Antibody variants against a bacterial FeoA-like protein

The target is a bacterial ferrous iron transporter FeoA-like domain-containing protein.

Target sequence: MPLILADENIEYEIVRIAGGHGSYTKFLEMGLVPGAKLRVVYNAKGPIIVSMNGSKYALGKGLASKIIVREAA

Starting antibody Fv, numbered sequentially along each chain: VH: QVQLVQSGAEVKKPGASVKVSCKASGYTSTFYSIHWVRQAPGQGLEWMGRIRLYENITKYAPRLQDRVTMTRDTSTSTVYMELSSLRSEDTAVYYCARRDYFDDGYLDVWGQGTTVTVSS VL: DVVMTQSPLSLPVTLGQPASISCKSSQSLVSEQQRGLFNWFQQRPGQSPRRLIYKASDRDSGVPDRFSGSGSGTDFTLKISRVEAEDVGVYYCMQYDGNIATFGQGTRLEIK

This is the structural model for those sequences.
Amino acid sequence: MPLILADENIEYEIVRIAGGHGSYTKFLEMGLVPGAKLRVVYNAKGPIIVSMNGSKYALGKGLASKIIVREAA
Amino acid sequence: QVQLVQSGAEVKKPGASVKVSCKASGYTSTFYSIHWVRQAPGQGLEWMGRIRLYENITKYAPRLQDRVTMTRDTSTSTVYMELSSLRSEDTAVYYCARRDYFDDGYLDVWGQGTTVTVSS
Amino acid sequence: DVVMTQSPLSLPVTLGQPASISCKSSQSLVSEQQRGLFNWFQQRPGQSPRRLIYKASDRDSGVPDRFSGSGSGTDFTLKISRVEAEDVGVYYCMQYDGNIATFGQGTRLEIK
């Protein structure tokens, strides 16, 4: 599912990145790659706040809509 | 405007099942979840669970997980809540409410409610 | 499990006077970003619940400015600066932690 549908306090695993080459480069620089795990801190009108390896990131809905995730086991 | 329209009132006997529908209209996307909340006569609100419309992913309240099933029909923008093995204490008004992942907070739009009466 | 405890459960108020409703969560919200998981709902007689306050303090669209929410951690408050006849109903706090949503017991506001 797109990350924009994620609920708070749930851990997710990135399955794939949708979109063009330019978007892919930006995701690589942030460590947003298939197999990476993140926890959603907050998801509402504004950016999605995620936690990865103890660091928090604000992801705009446009970028987050290209990140396809599943609930981590 | 976005609306949630629920199916009509139901009268059931103990041990039966009920299936309540909740249809979204005025919506331009499938990026939302539907939550179900019930209210017994003279009582407060009880959360039952939720379903995401984009994928058939559910979470249920632990007290109800053995008896509740939520399903979706994306072609009609409709969600169903089925409660089995009905008891008299399941007599309540059943509401659907949405979480829009592009809005602030939670449960911003509510259905009109569906009265379910369980009587012998 | 999160438990949401409201007080008072019954609140008779004279028209034009202030009202205050407390909600205590058994579990502290750990970050500023997670205050948005706390909401207030109003249910007028015979109606569906309506969202009143979200993000603990932000009024929903169409909610009069006499309503205000505040609080942090485990303690949250809904205030009505001057009660009007249309404010009669039951008020619920709610918290969602991604797995379970929990409502308070409700506070019935009535006019004396």

All structures and binding outcomes here are predicted by a model, not measured.

The first variant, heavy-chain Y101K, has far lower predicted affinity than the starting design. This CDR-H3 tyrosine rests against target L5 and hydrogen-bonds to target D7, while its backbone bonds to target K61. With lysine, the model finds no reliable binding arrangement. A flexible, charged chain probably cannot replace a ring that serves both a hydrophobic and a polar neighbor.

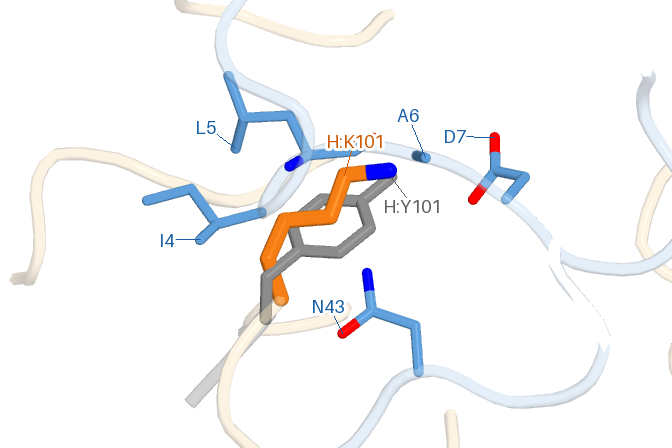
Heavy-chain Y101K is overlaid on the earlier pose, with the old side chain gray, the new one orange, and target residues including L5 and D7 blue. Each close-up shows one of several predicted models, with close polar atoms joined by dashes; the discussion ignores those that don't recur across predictions.

Heavy-chain Y54F, in CDR-H2, is predicted to weaken binding greatly. The tyrosine lies against target P2 and L5, and the phenylalanine variant cannot be placed with confidence. Only a hydroxyl is removed, and it has no identified hydrogen bond to the target, so the contacts do not explain the loss.

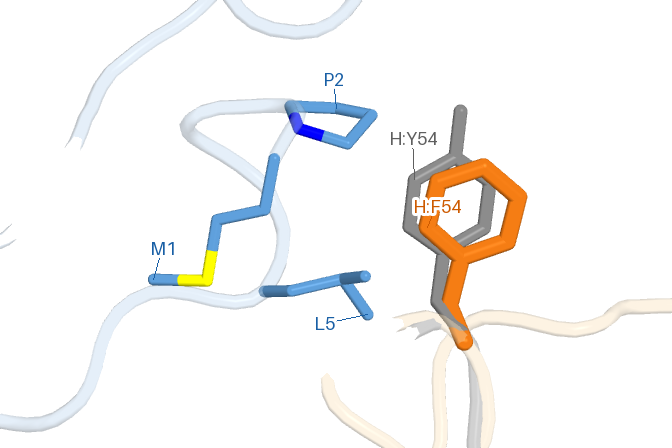
Heavy-chain Y54F is overlaid on the earlier pose beside target M1, P2 and L5.

Light-chain L37Y and N99D together underperform the start by a wide margin in silico. Originally, L37 in CDR-L1 contacts target E8, and N99 in CDR-L3 grazes target I10. No dependable complex emerges after the change. The larger ring may crowd the interface, or the added acid may be repelled by target D7 and E8, but the two effects cannot be separated.

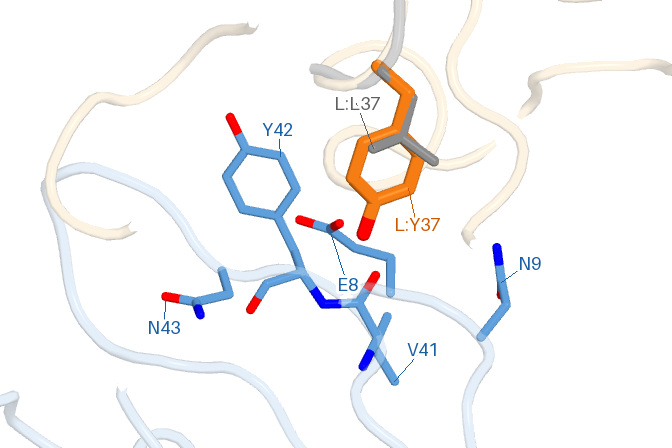
Light-chain L37Y is overlaid on the earlier pose near target E8, N9 and Y42.

Pairing heavy-chain Y54L with light-chain G98N makes the antibody much less likely to bind, by the model. Leucine removes the ring that covers target P2 and L5, while asparagine adds a side chain where CDR-L3 skims target D7, E8 and I10. The new contacts are uncertain. Given the Y54F result, the heavy-chain mutation alone could be enough.

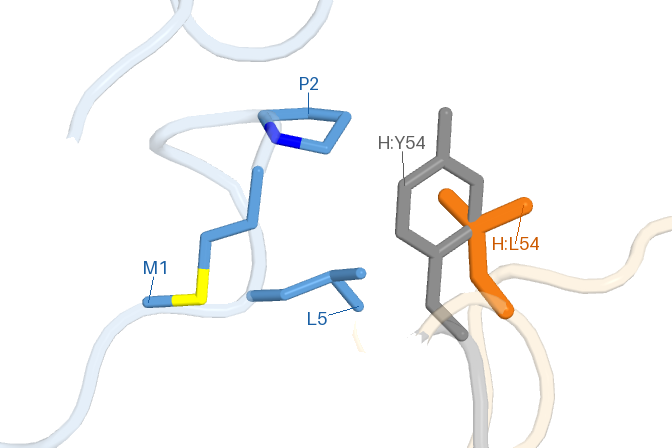
Heavy-chain Y54L appears with target M1, P2 and L5.

The combination of heavy-chain E55W, Y101L and D103T is predicted to be severely damaging. In the start, E55 touches target M1 and hydrogen-bonds to its backbone, Y101 engages target L5 and D7, and D103 pairs backbone to backbone with target K45. The variant has no convincing placement. Losing Y101 again is a plausible cause, though not an isolated one. The start remains the best design so far.

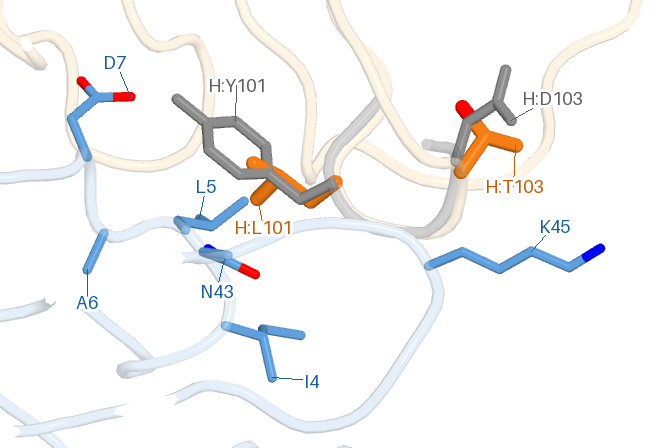
Heavy-chain Y101L and D103T are overlaid on the earlier pose near target L5, D7 and K45.

With light-chain S31D and Q33Y, predicted affinity is higher. Both original CDR-L1 residues make only glancing contact. Now D31 forms a salt bridge with target K56, and Y33 settles against target V41, Y42 and I49. Elsewhere, light-chain G98 gains a backbone hydrogen bond with target E8, while bonds from heavy-chain R52 to target L5 and light-chain D97 to target N9 disappear. Charge pairing and hydrophobic burial may both contribute, and both mutations are carried forward.

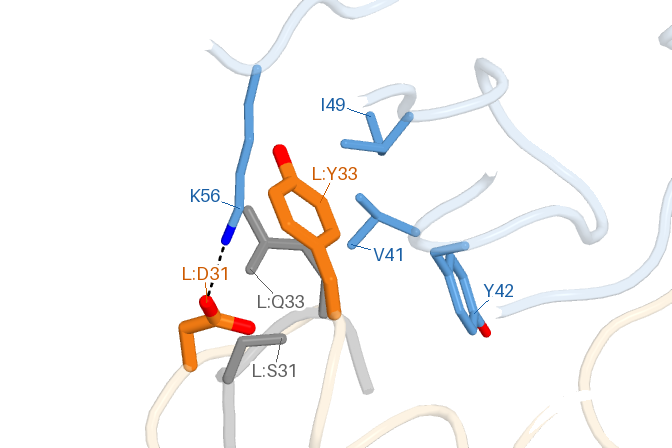
Light-chain S31D and Q33Y are shown with target V41, Y42, I49 and K56.

Against this new best design so far, heavy-chain R99K, F102W and D104L underperform badly in silico. Beforehand, R99 forms salt bridges with target D7 and E8 and bonds to the backbone of target N43. F102 leans on target I4, and D104 bonds to the backbone of target K45. With so much of CDR-H3 altered, the model cannot settle on a complex, and no single mutation can be blamed.

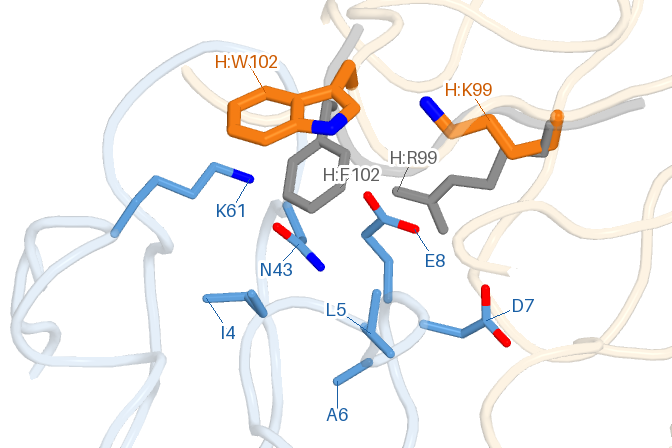
Heavy-chain R99K and F102W are overlaid on the earlier pose near target I4, D7, E8 and N43.

Heavy-chain R99K alone lowers predicted affinity, though less drastically. Lysine keeps the positive charge yet loses the salt bridges and only brushes target N43. Heavy-chain Y101 also loses its hold on target D7. Arginine's longer reach and broad guanidinium group probably let it engage several partners at once, so it stays.

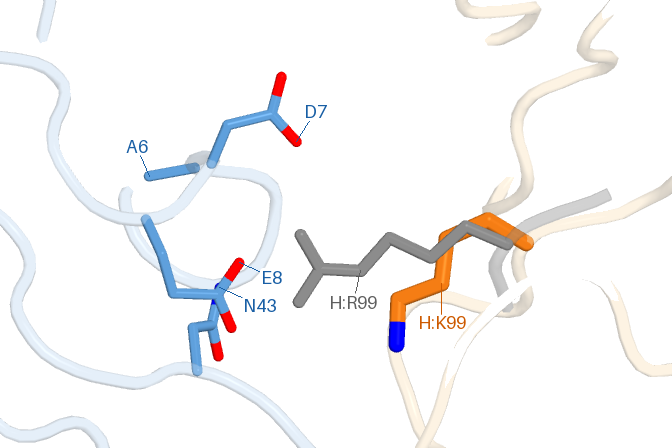
Heavy-chain R99K appears with target A6, D7, E8 and N43.

Heavy-chain R50G is predicted to weaken binding sharply. Glycine removes the CDR-H2 side chain that forms a salt bridge with target D7, and no trustworthy pose remains. That charge pair appears important, although glycine could also loosen the local backbone.

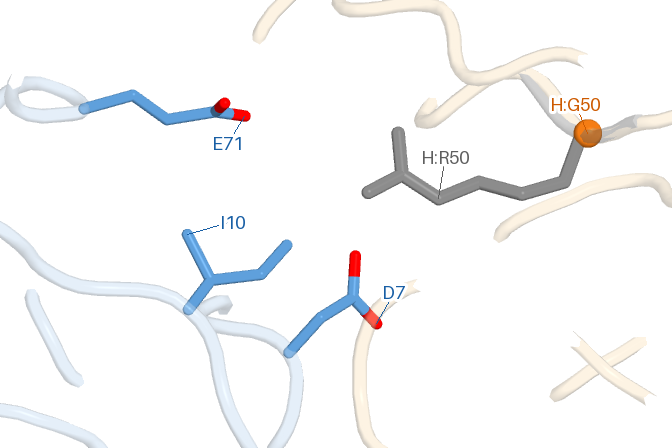
Heavy-chain R50G is overlaid on the earlier pose beside target D7, I10 and E71.

A variant with heavy-chain I57Y and Y106I plus light-chain G98D is far less likely to bind, by the model. Before mutation, I57 lies at the edge of target M1 and E71, Y106 contacts and hydrogen-bonds to target E8, and G98 bonds to that residue's backbone. The variant's own contacts cannot be assigned. Removing a partner of target E8 while adding negative charge nearby is one possible explanation.

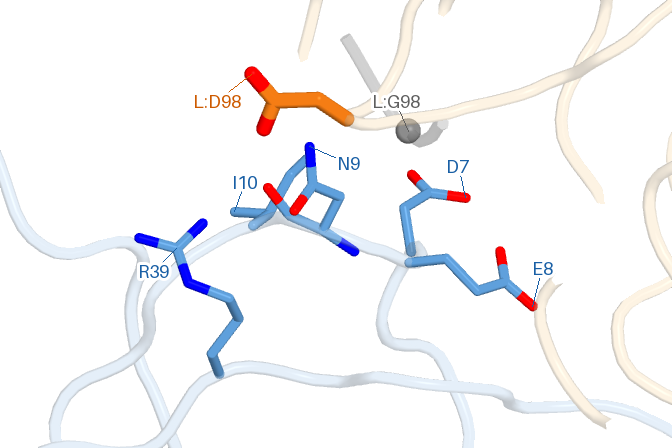
Light-chain G98D is overlaid on the earlier pose near target D7, E8, N9 and I10.

Light-chain Y33F underperforms the best design so far in silico. Phenylalanine still meets target Y42 and I49 but loses target V41. The tyrosine hydroxyl may extend or position the ring so that it covers the whole patch, and tyrosine is retained.

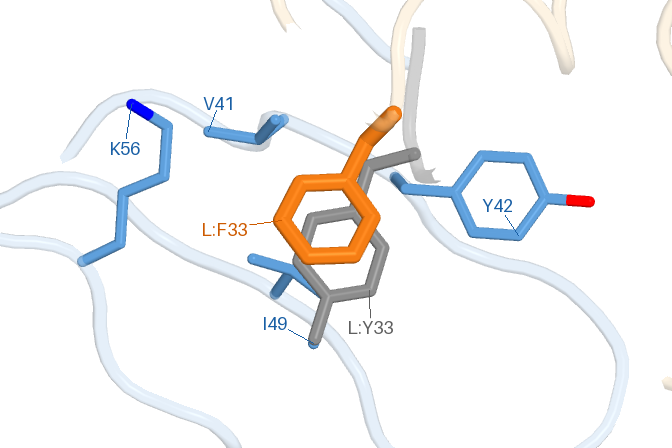
Light-chain Y33F is shown with target V41, Y42, I49 and K56.

Heavy-chain E55M is predicted to be advantageous and is carried forward. This CDR-H2 position gives up its hydrogen bond to the backbone of target M1 but stays against that residue, a reasonable setting for a nonpolar side chain. Heavy-chain R52 regains its bond to target L5 and loses one to target Y12, light-chain N99 moves against target D7, and heavy-chain K59 loses a salt bridge with target E71. The benefit may come from this wider adjustment as much as from methionine itself.

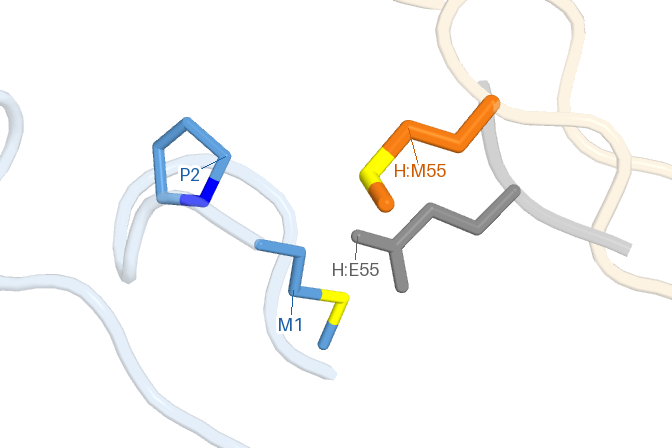
Heavy-chain E55M appears beside target M1 and P2.

Light-chain Y96R is predicted to strengthen binding further. The CDR-L3 tyrosine scarcely reaches target E8 and Y42, whereas arginine lies along E8 and forms a salt bridge with it. Heavy-chain F102 also picks up contact with target K61. Another positive partner seems to suit this acidic loop, and R96 joins the best design so far.

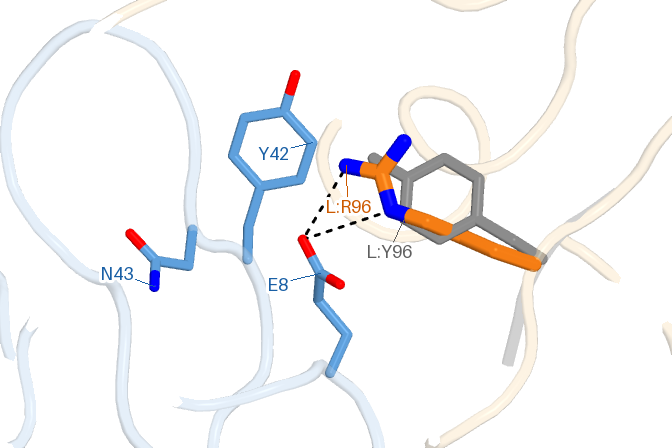
Light-chain Y96R is shown with target E8, Y42 and N43.

Predicted affinity is essentially unchanged by light-chain Q27L. Glutamine and leucine both just graze target N9, so this CDR-L1 position is probably too peripheral for its polarity to matter much. The mutation is not kept.

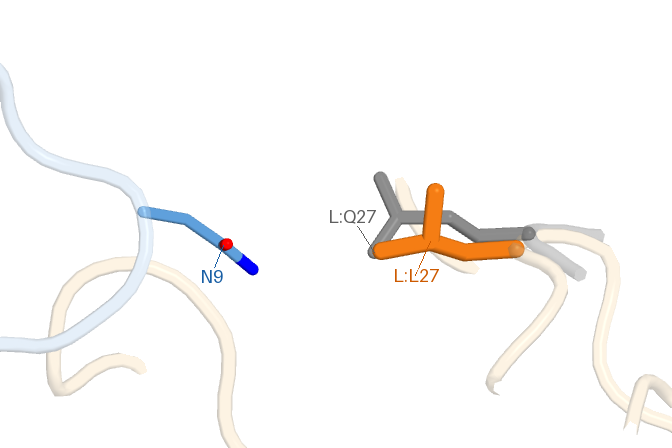
Light-chain Q27L appears beside target N9.

Heavy-chain R52H and M55E with light-chain N99G outperform the best design so far in silico. H52 gives up arginine's salt bridge with target D7 and its contact with target M1, but keeps the hydrogen bond to the backbone of target L5 and now nestles against that leucine. The restored E55 still touches target M1, G99 largely withdraws from target D7, and heavy-chain K59 recovers its salt bridge with target E71. Smaller side chains may let the surfaces fit better, but no mutation can be credited individually. All three are carried forward.

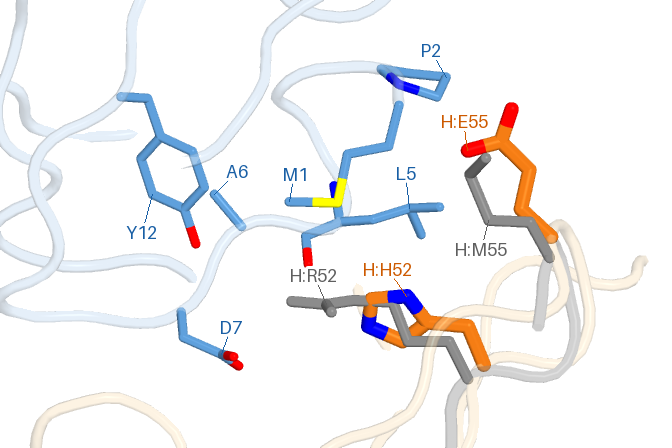
Heavy-chain R52H and M55E are shown with target M1, L5, D7 and Y12.

Heavy-chain H52L with light-chain G98V is predicted to be tolerated, without clear gain. L52 stays against target L5 but cannot hydrogen-bond through its side chain. V98 preserves the backbone bond with target E8 and adds contact with target N9 and I10, while heavy-chain K59 gains a salt bridge with target D7. Gains and losses may cancel, and neither mutation is adopted.

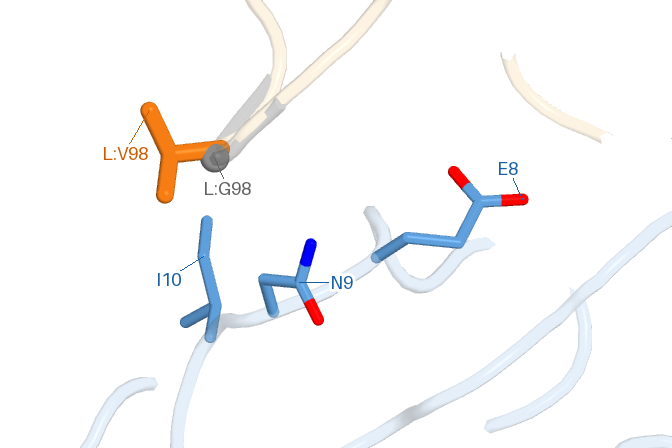
Light-chain G98V appears with target E8, N9 and I10.

Heavy-chain F102L with light-chain L37R leaves the antibody about as likely to bind, by the model. The phenylalanine's packing against target I4 and K61 gives way to faint contact with target I4, A44 and K45. R37 still meets target E8 but loses target Y42. These contacts seem dispensable, unless the mutations offset each other, and the pair is not kept.

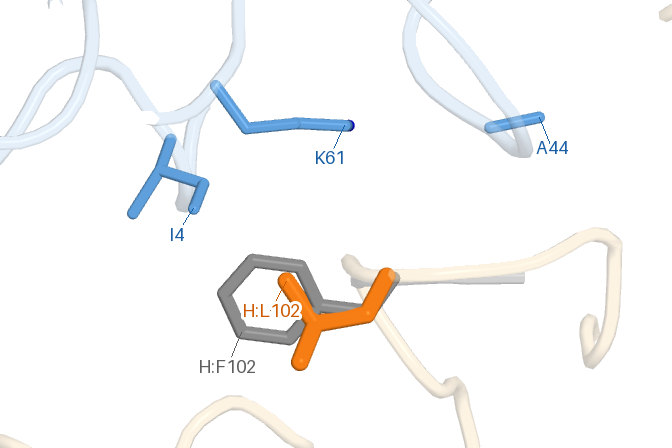
Heavy-chain F102L is shown with target I4, A44 and K61.

The best design overall carries heavy-chain R52H and light-chain S31D, Q33Y, Y96R and N99G. Its predicted affinity is far higher than that of the start, and its interface is modelled with confidence.

Final sequence: VH: QVQLVQSGAEVKKPGASVKVSCKASGYTSTFYSIHWVRQAPGQGLEWMGRIHLYENITKYAPRLQDRVTMTRDTSTSTVYMELSSLRSEDTAVYYCARRDYFDDGYLDVWGQGTTVTVSS VL: DVVMTQSPLSLPVTLGQPASISCKSSQSLVDEYQRGLFNWFQQRPGQSPRRLIYKASDRDSGVPDRFSGSGSGTDFTLKISRVEAEDVGVYYCMQRDGGIATFGQGTRLEIK

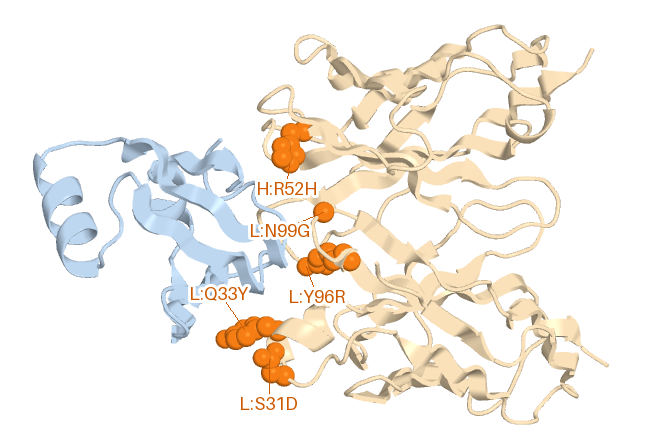
The whole final complex shows the target in pale blue and the antibody in pale orange, with side chains that differ from the start as orange spheres.

The predictions favor a binder that meets the target's acidic D7 and E8 with arginines at heavy-chain 50 and 99 and light-chain 96. They favor tyrosines at heavy-chain 54 and 101 over target P2, I4 and L5, with heavy-chain H52 alongside. On the target's strands, light-chain Y33 covers V41, Y42 and I49, and an acid at light-chain 31 pairs with K56. Hydrogen bonds from heavy-chain D103 and D104 to the backbone of target K45, and from light-chain G98 to that of target E8, add to the interface.

The predictions argue against even conservative replacements of heavy-chain Y54, heavy-chain R99 and light-chain Y33, and against losing heavy-chain R50 or Y101. New acids near target D7 and E8 also look unwise, although they appear only in combined variants. There seems to be more freedom at light-chain 27 and heavy-chain 52, 55 and 102.